# Minibinder variants against a Cyanophyceae HEPN domain-containing protein

Target, a HEPN domain-containing protein from Cyanophyceae: MKPKSQKLIAKAQESYQAAQVLNEQGFYDFAASRAYYGMFYIAEAFLWEQDLTFSSHGAVIAAFGRDIAKKWIVPLEFHRFLINAQNKRATADYSVDDDLKITDVEVEILLDHCQQFISFATENL

Starting binder: SNRPPENEEQKSEMMTAAIILARLMLEEAEEDAKHASNGEEILAEARRDVARLFSAVMARIAQ

Folding the sequences together gives this model.
């Protein structure tokens, strides 16, 4: 495992832990954002092991699907998890619009997916 | 559905978690800004997000 990949996994763990604290305190929008970044850092770690870096979130997510998930380096569903997390983060902004607020159930799903990303990277990188 | 802090120690822990999260948010924005032509806008948005985080935390503590 390359040093930058180790650092990305550590950032993912830190993001996951922060998301858990924020979820427990009822800050679901912030928790969803941190769960997304946890998965995003893991995606970057897998791409970096192939000497790939990208300058945008969209490019990282697309490359994770194309170069990692579709090549069976991770479970294929991880690409769907990452896309869902990005969409939930984009919808769960910090606004006061209650109709767009993310729920505690949705955050728990994101946390579960984030934990799966971290566990898989820890075991396979 | 929200779980309020139970005492002054829990309020302090929530503020500490907010400070840690703010650092993570700003570090990420700085990294993203290095690779973007709109780097100043990315940093400004991150600073506004941090301000919203602390506003939300302070409002909860005041309850």
């Amino acid at each position: 495992m390359k040093p930058k990949s180790q650092k990305l996994i550590a950032k993912a763990q830190e993001s996951y832990q922060a998301a858990q604290v924020l979820n427990e305190q009822g800050f679901y929008d912030f928790a969803a954002s941190r769960a997304y970044y946890g998965m995003f850092y893991i995606a970057e770690a897998f791409l970096w092991e192939q000497d790939l870096t990208f300058s945008s979130h969209g490019a990282v997510i697309a490359a994770f699907g194309r170069d990692i998930a579709k090549k069976w380096i991770v479970p294929l569903e991880f690409h769907r998890f990452l896309i869902n997390a990005q969409n939930k983060r984009a919808t769960a902004d910090y606004s006061v619009d209650d109709d767009l607020k993310i729920t505690d159930v949705e955050v728990e799903i994101l946390l579960d997916h984030c934990q799966q990303f971290i566990s898989f990277a820890t075991e396979n990188l | 559905s929200n779980r309020p802090p139970e005492n002054e120690e829990q309020k302090s822990e929530m503020m500490t978690a907010a400070i840690i999260l703010a650092r993570l948010m700003l570090e990420e924005a700085e990294e993203d800004a290095k690779h973007a032509s709109n780097g100043e806008e990315i940093l400004a948005e991150a600073r506004r997000d941090v301000a919203r985080l602390f506003s939300a935390v302070m409002a909860r503590i005041a309850q």

All structures and binding effects described here were predicted by computation, not measured in a laboratory.

Variant 1. Swapped into the starting binder, the first template, leucine 24 to arginine impaired predicted binding. Leu24, in helix 1, had rested against the target's Glu14. Arginine might have paired with that glutamate, but it could not be placed reliably, leaving the cause unclear.

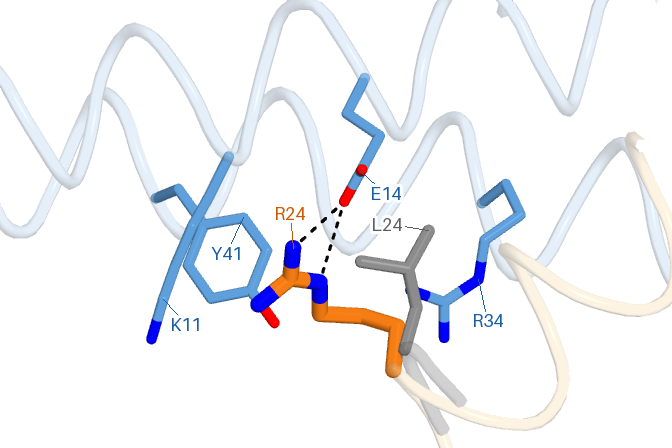
Leucine 24 (gray) to arginine (orange), with target Lys11, Glu14, Arg34 and Tyr41 in blue. Only one of the repeated predictions is pictured each time, with dashes for its possible hydrogen bonds; only those that persist from model to model count as bonds in the text.

Variant 2. With the template as the baseline, glutamate 6 to leucine and methionine 14 to leucine greatly raised predicted affinity. In the loop, Leu6 grazed target Gln25, whereas Glu6 had made no lasting contact. In helix 1, Leu14 lay against target Gln25 and Phe27, as methionine had. Binder Arg3 gained packing against target Gln25 and hydrogen bonds to Tyr28 and the Glu24 backbone, while binder Arg60 lost its bond to the Gln25 backbone. Neither substitution could be credited alone, and both entered the template.

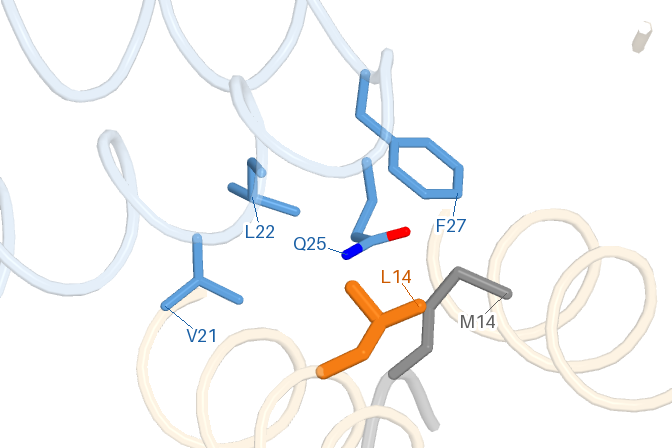
Methionine 14 to leucine, with target Val21, Leu22, Gln25 and Phe27.

Variant 3. According to the prediction, leucine 14 to glutamate and leucine 24 to lysine made the binder far worse at holding the target. Leu14 had met target Gln25 and Phe27, and Leu24 target Lys11 and Ser15. Neither new side chain could be positioned with confidence. Burying charges in place of leucines may have been costly.

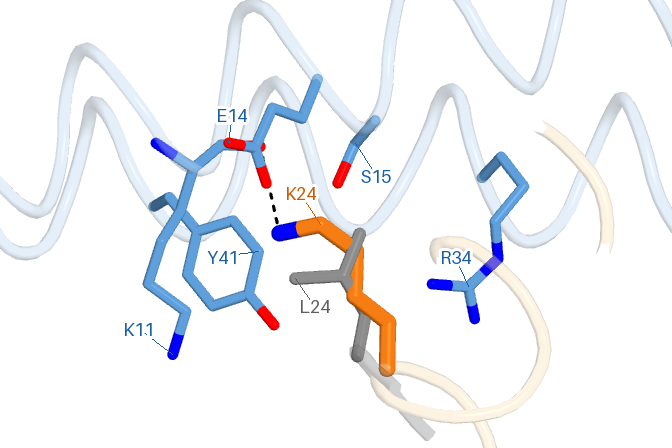
Leucine 24 to lysine, with target Lys11, Glu14 and Ser15.

Variant 4. Introduced into the template, arginine 60 to tyrosine severely impaired modelled binding. Both side chains, projecting from helix 2, hydrogen-bonded to target Gln25 and lay against Phe27, and tyrosine added packing with Gln25. These contacts did not explain the loss, though arginine's charge or flexibility may have mattered.

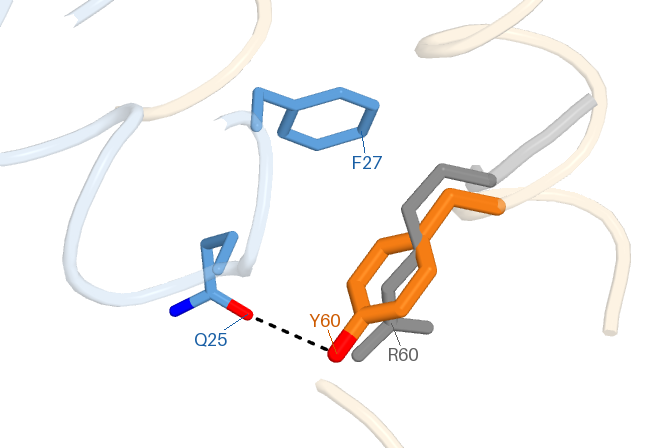
Arginine 60 to tyrosine, with target Gln25 and Phe27.

Variant 5. Relative to the template, alanine 56 to glycine raised computed affinity. Contact between this helix 2 position and target Phe27 became marginal, but binder Leu21 gained packing with target Leu22, and binder Met25 with target Phe30. Glycine usually destabilizes a helix, yet removing the methyl group perhaps let the binder settle more favorably. Gly56 was carried forward.

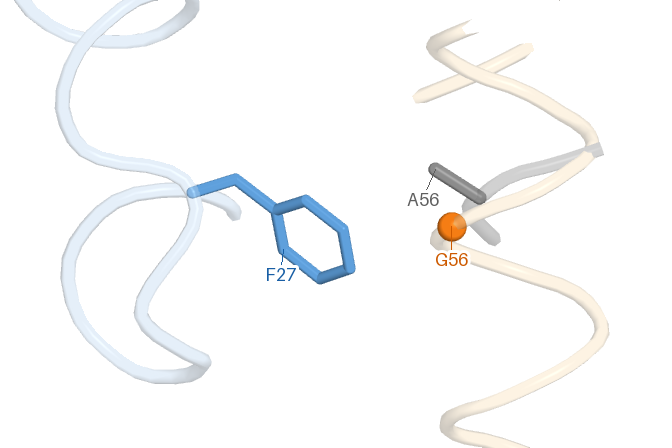
Alanine 56 to glycine, with target Phe27.

Variant 6. In the prediction, histidine 35 to leucine made the binder no better or worse at holding the target. Either side chain rested on target Ser55 from helix 1, suggesting that this contact did not need histidine's polar ring. The template kept His35.

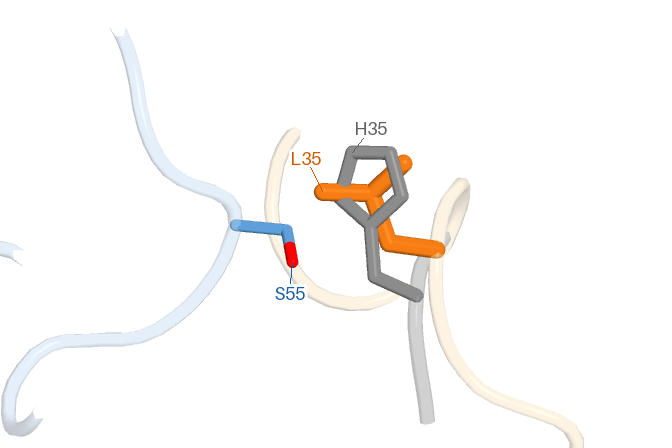
Histidine 35 to leucine, with target Ser55.

Variant 7. Swapped into the template, glutamate 28 to valine sharply weakened predicted binding. Glu28, in helix 1, had formed a salt bridge with target Arg34, packed against Tyr37 and Tyr41, and hydrogen-bonded to Tyr41. Valine kept only the Tyr37 contact. Short and nonpolar, it could not replace the carboxylate's interactions, which probably accounted for the drop.

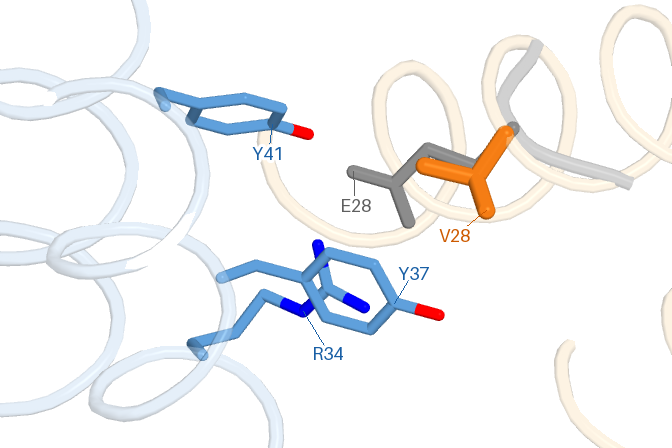
Glutamate 28 to valine, with target Arg34, Tyr37 and Tyr41.

Variant 8. Compared with the template, leucine 6 to valine kept expected affinity at baseline. Both loop residues only brushed target Gln25, so the smaller side chain apparently had little to lose. Binder Leu21 also parted from target Leu22 at no evident cost. Leu6 stayed.

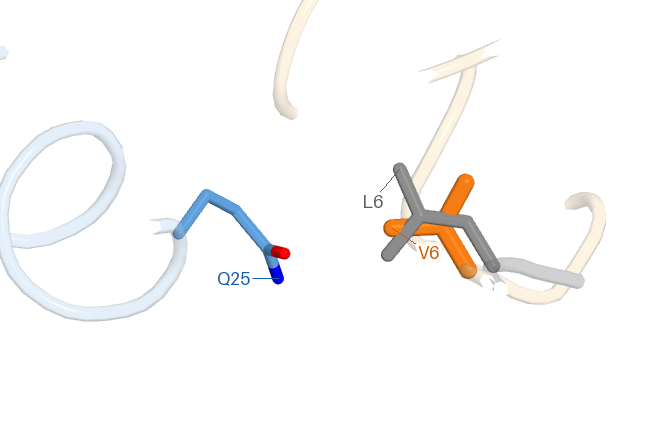
Leucine 6 to valine, with target Gln25.

Variant 9. As modelled, arginine 3 to leucine and histidine 35 to asparagine left the binder's hold on the target about the same. Leu3 still touched target Gln25 but lacked arginine's hydrogen bonds to Tyr28 and the Glu24 backbone, while Asn35 maintained the contact with target Ser55. Those loop bonds seemed dispensable, unless the substitutions offset each other. Neither was retained.

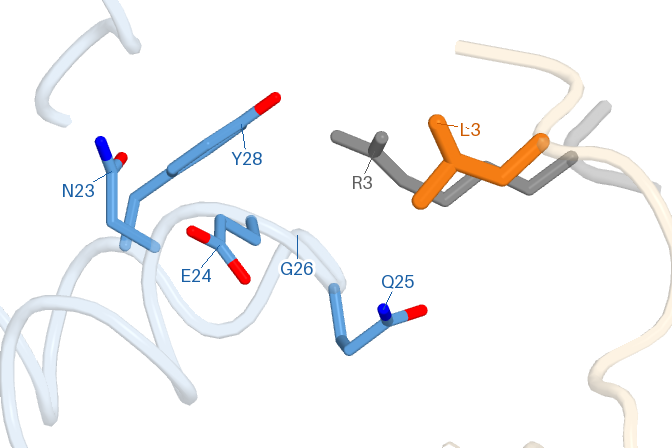
Arginine 3 to leucine, with target Glu24, Gln25 and Tyr28.

Variant 10. Placed in the template, isoleucine 20 to valine did not appreciably alter predicted binding. Ile20 in helix 1 had leaned on target Glu14, which the shorter valine scarcely reached. That packing apparently contributed little, and the template was unchanged.

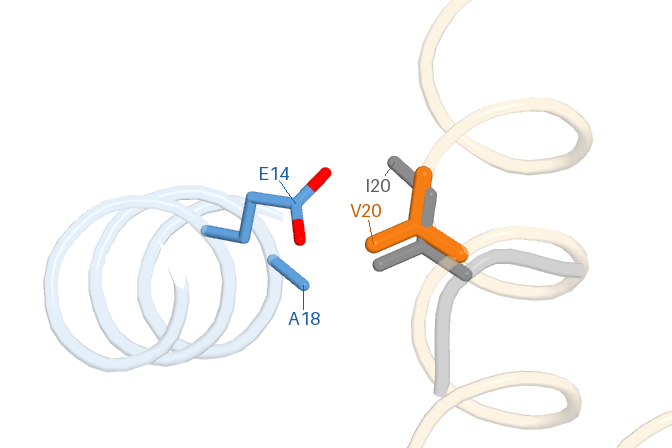
Isoleucine 20 to valine, with target Glu14 and Ala18.

Variant 11. With the template as the baseline, leucine 21 to alanine greatly raised computed affinity. Leu21, midway along helix 1, had contacted target Leu22, Phe30 and Arg34, whereas alanine touched only Arg34. Lost contacts alone could not explain a gain. Leucine may have crowded this part of the interface, where a methyl group fitted with less strain. Ala21 joined the template.

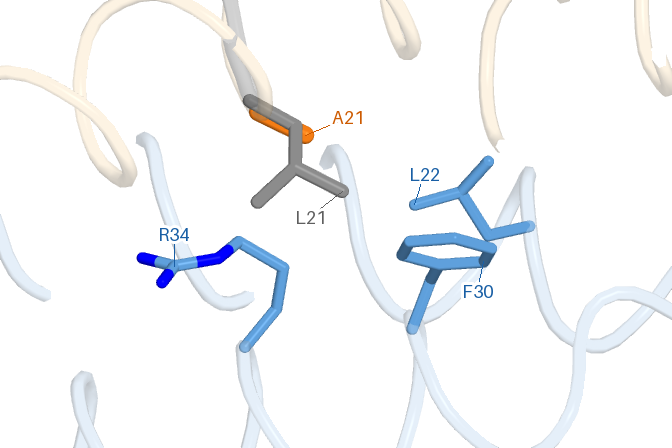
Leucine 21 to alanine, with target Leu22, Phe30 and Arg34.

Variant 12. According to the prediction, glutamate 28 to isoleucine and arginine 60 to tyrosine made the binder much worse at holding the target. Ile28 preserved packing with target Tyr37 and Tyr41 but lost the Arg34 salt bridge and the Tyr41 hydrogen bond. Tyr60 stayed against target Phe27 without bonding to Gln25, and binder Arg3 let go of target Glu24, Gln25 and Tyr28. The result agreed with variants 4 and 7, although each substitution's share was unknown.

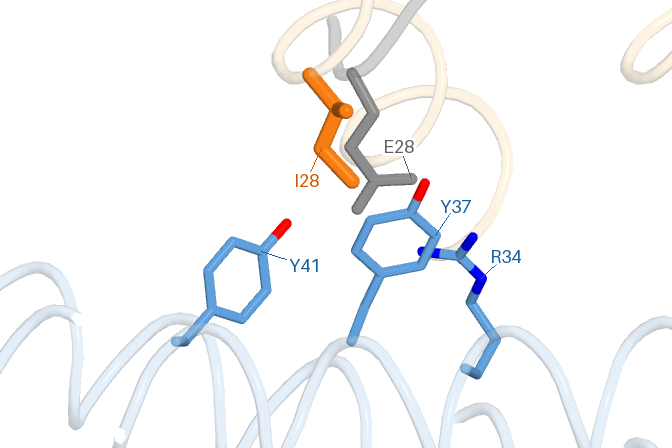
Glutamate 28 to isoleucine, with target Arg34, Tyr37 and Tyr41.

Variant 13. Swapped into the template, alanine 17 to isoleucine left modelled binding essentially unaltered. The larger helix 1 residue kept alanine's contacts with target Ala18 and Val21 and also reached Leu22. However, binder Ile20 separated from target Ala18, and binder Ala21 from target Arg34, so gains and losses may have cancelled. Ala17 remained.

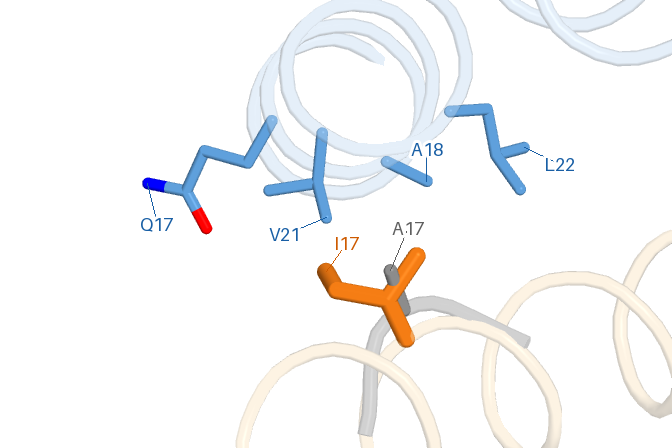
Alanine 17 to isoleucine, with target Ala18, Val21 and Leu22.

Variant 14. Against the template, arginine 23 to valine and aspartate 32 to glutamate kept predicted affinity at baseline. In helix 1, Arg23 had formed a salt bridge with target Glu14, and Asp32 a hydrogen bond with target His57. Neither replacement engaged the target consistently. These polar pairs perhaps offered little over contact with water. The template stayed as it was.

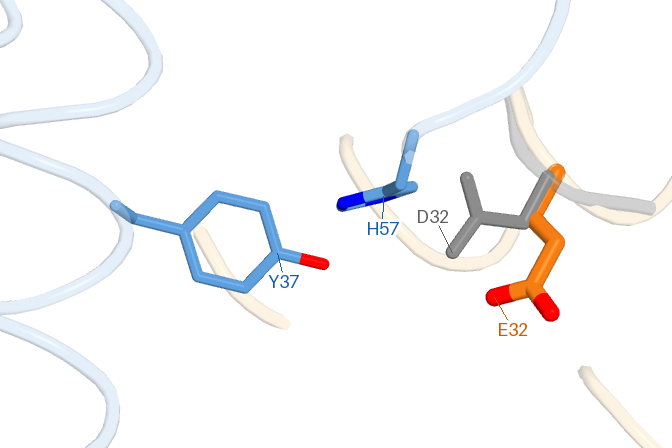
Aspartate 32 to glutamate, with target Tyr37 and His57.

Variant 15. By the computed result, leucine 43 to valine made the binder neither better nor worse at holding the target. This helix 2 position had no persistent contact with the target before or after, consistent with the neutral outcome. Leu43 was kept.

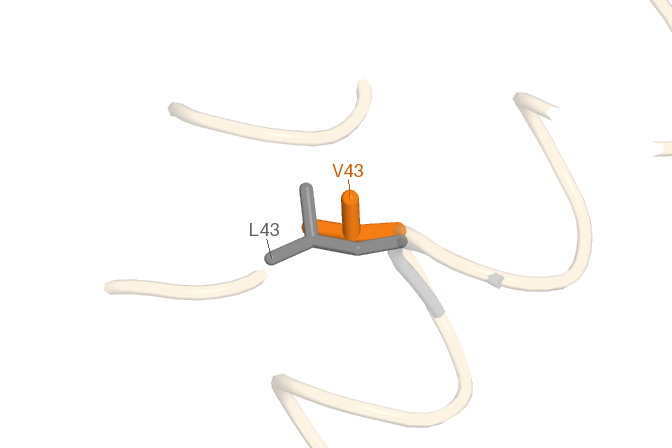
Leucine 43 to valine, with no target residue near enough to be drawn.

Variant 16. Introduced into the template, leucine 14 to aspartate greatly impaired predicted binding. Asp14 still met target Gln25 but lost Phe27. The hydrogen bonds from binder Arg3 to target Tyr28 and from binder Arg60 to target Gln25 also disappeared. Binder Glu13 no longer sat near the like-charged target Glu24, but any relief was insufficient. A short, charged side chain was probably a poor partner for the phenylalanine ring, in keeping with variant 3.

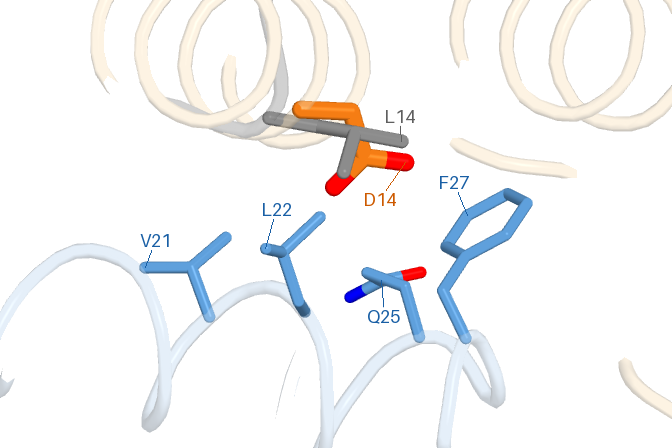
Leucine 14 to aspartate, with target Val21, Leu22, Gln25 and Phe27.

The best design overall was variant 11, which carried Leu6, Leu14, Ala21 and Gly56. It had a confidently modelled interface and was predicted to bind far better than the starting binder.

Final binder: SNRPPLNEEQKSELMTAAIIAARLMLEEAEEDAKHASNGEEILAEARRDVARLFSGVMARIAQ

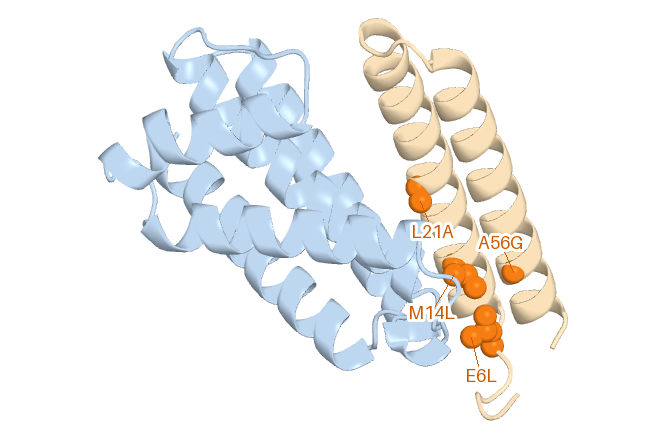
The final complex, with the target pale blue, the binder pale orange and side chains that differ from the start as orange spheres.

Against this target, the predictions favored a binder with glutamate at position 28 to pair with target Arg34 and Tyr41, and with nonpolar leucine at 14 and arginine at 60 against target Gln25 and Phe27. They also favored leucine at 24 and small residues at 21 and 56: alanine facing target Arg34 and glycine beside target Phe27. Binder positions 3, 6, 17, 20, 23, 32, 35 and 43 tolerated the substitutions tried. The changes to avoid, by these predictions, were a negative charge at 14, a positive charge at 24, a nonpolar residue at 28, tyrosine at 60 and the bulk of leucine at 21.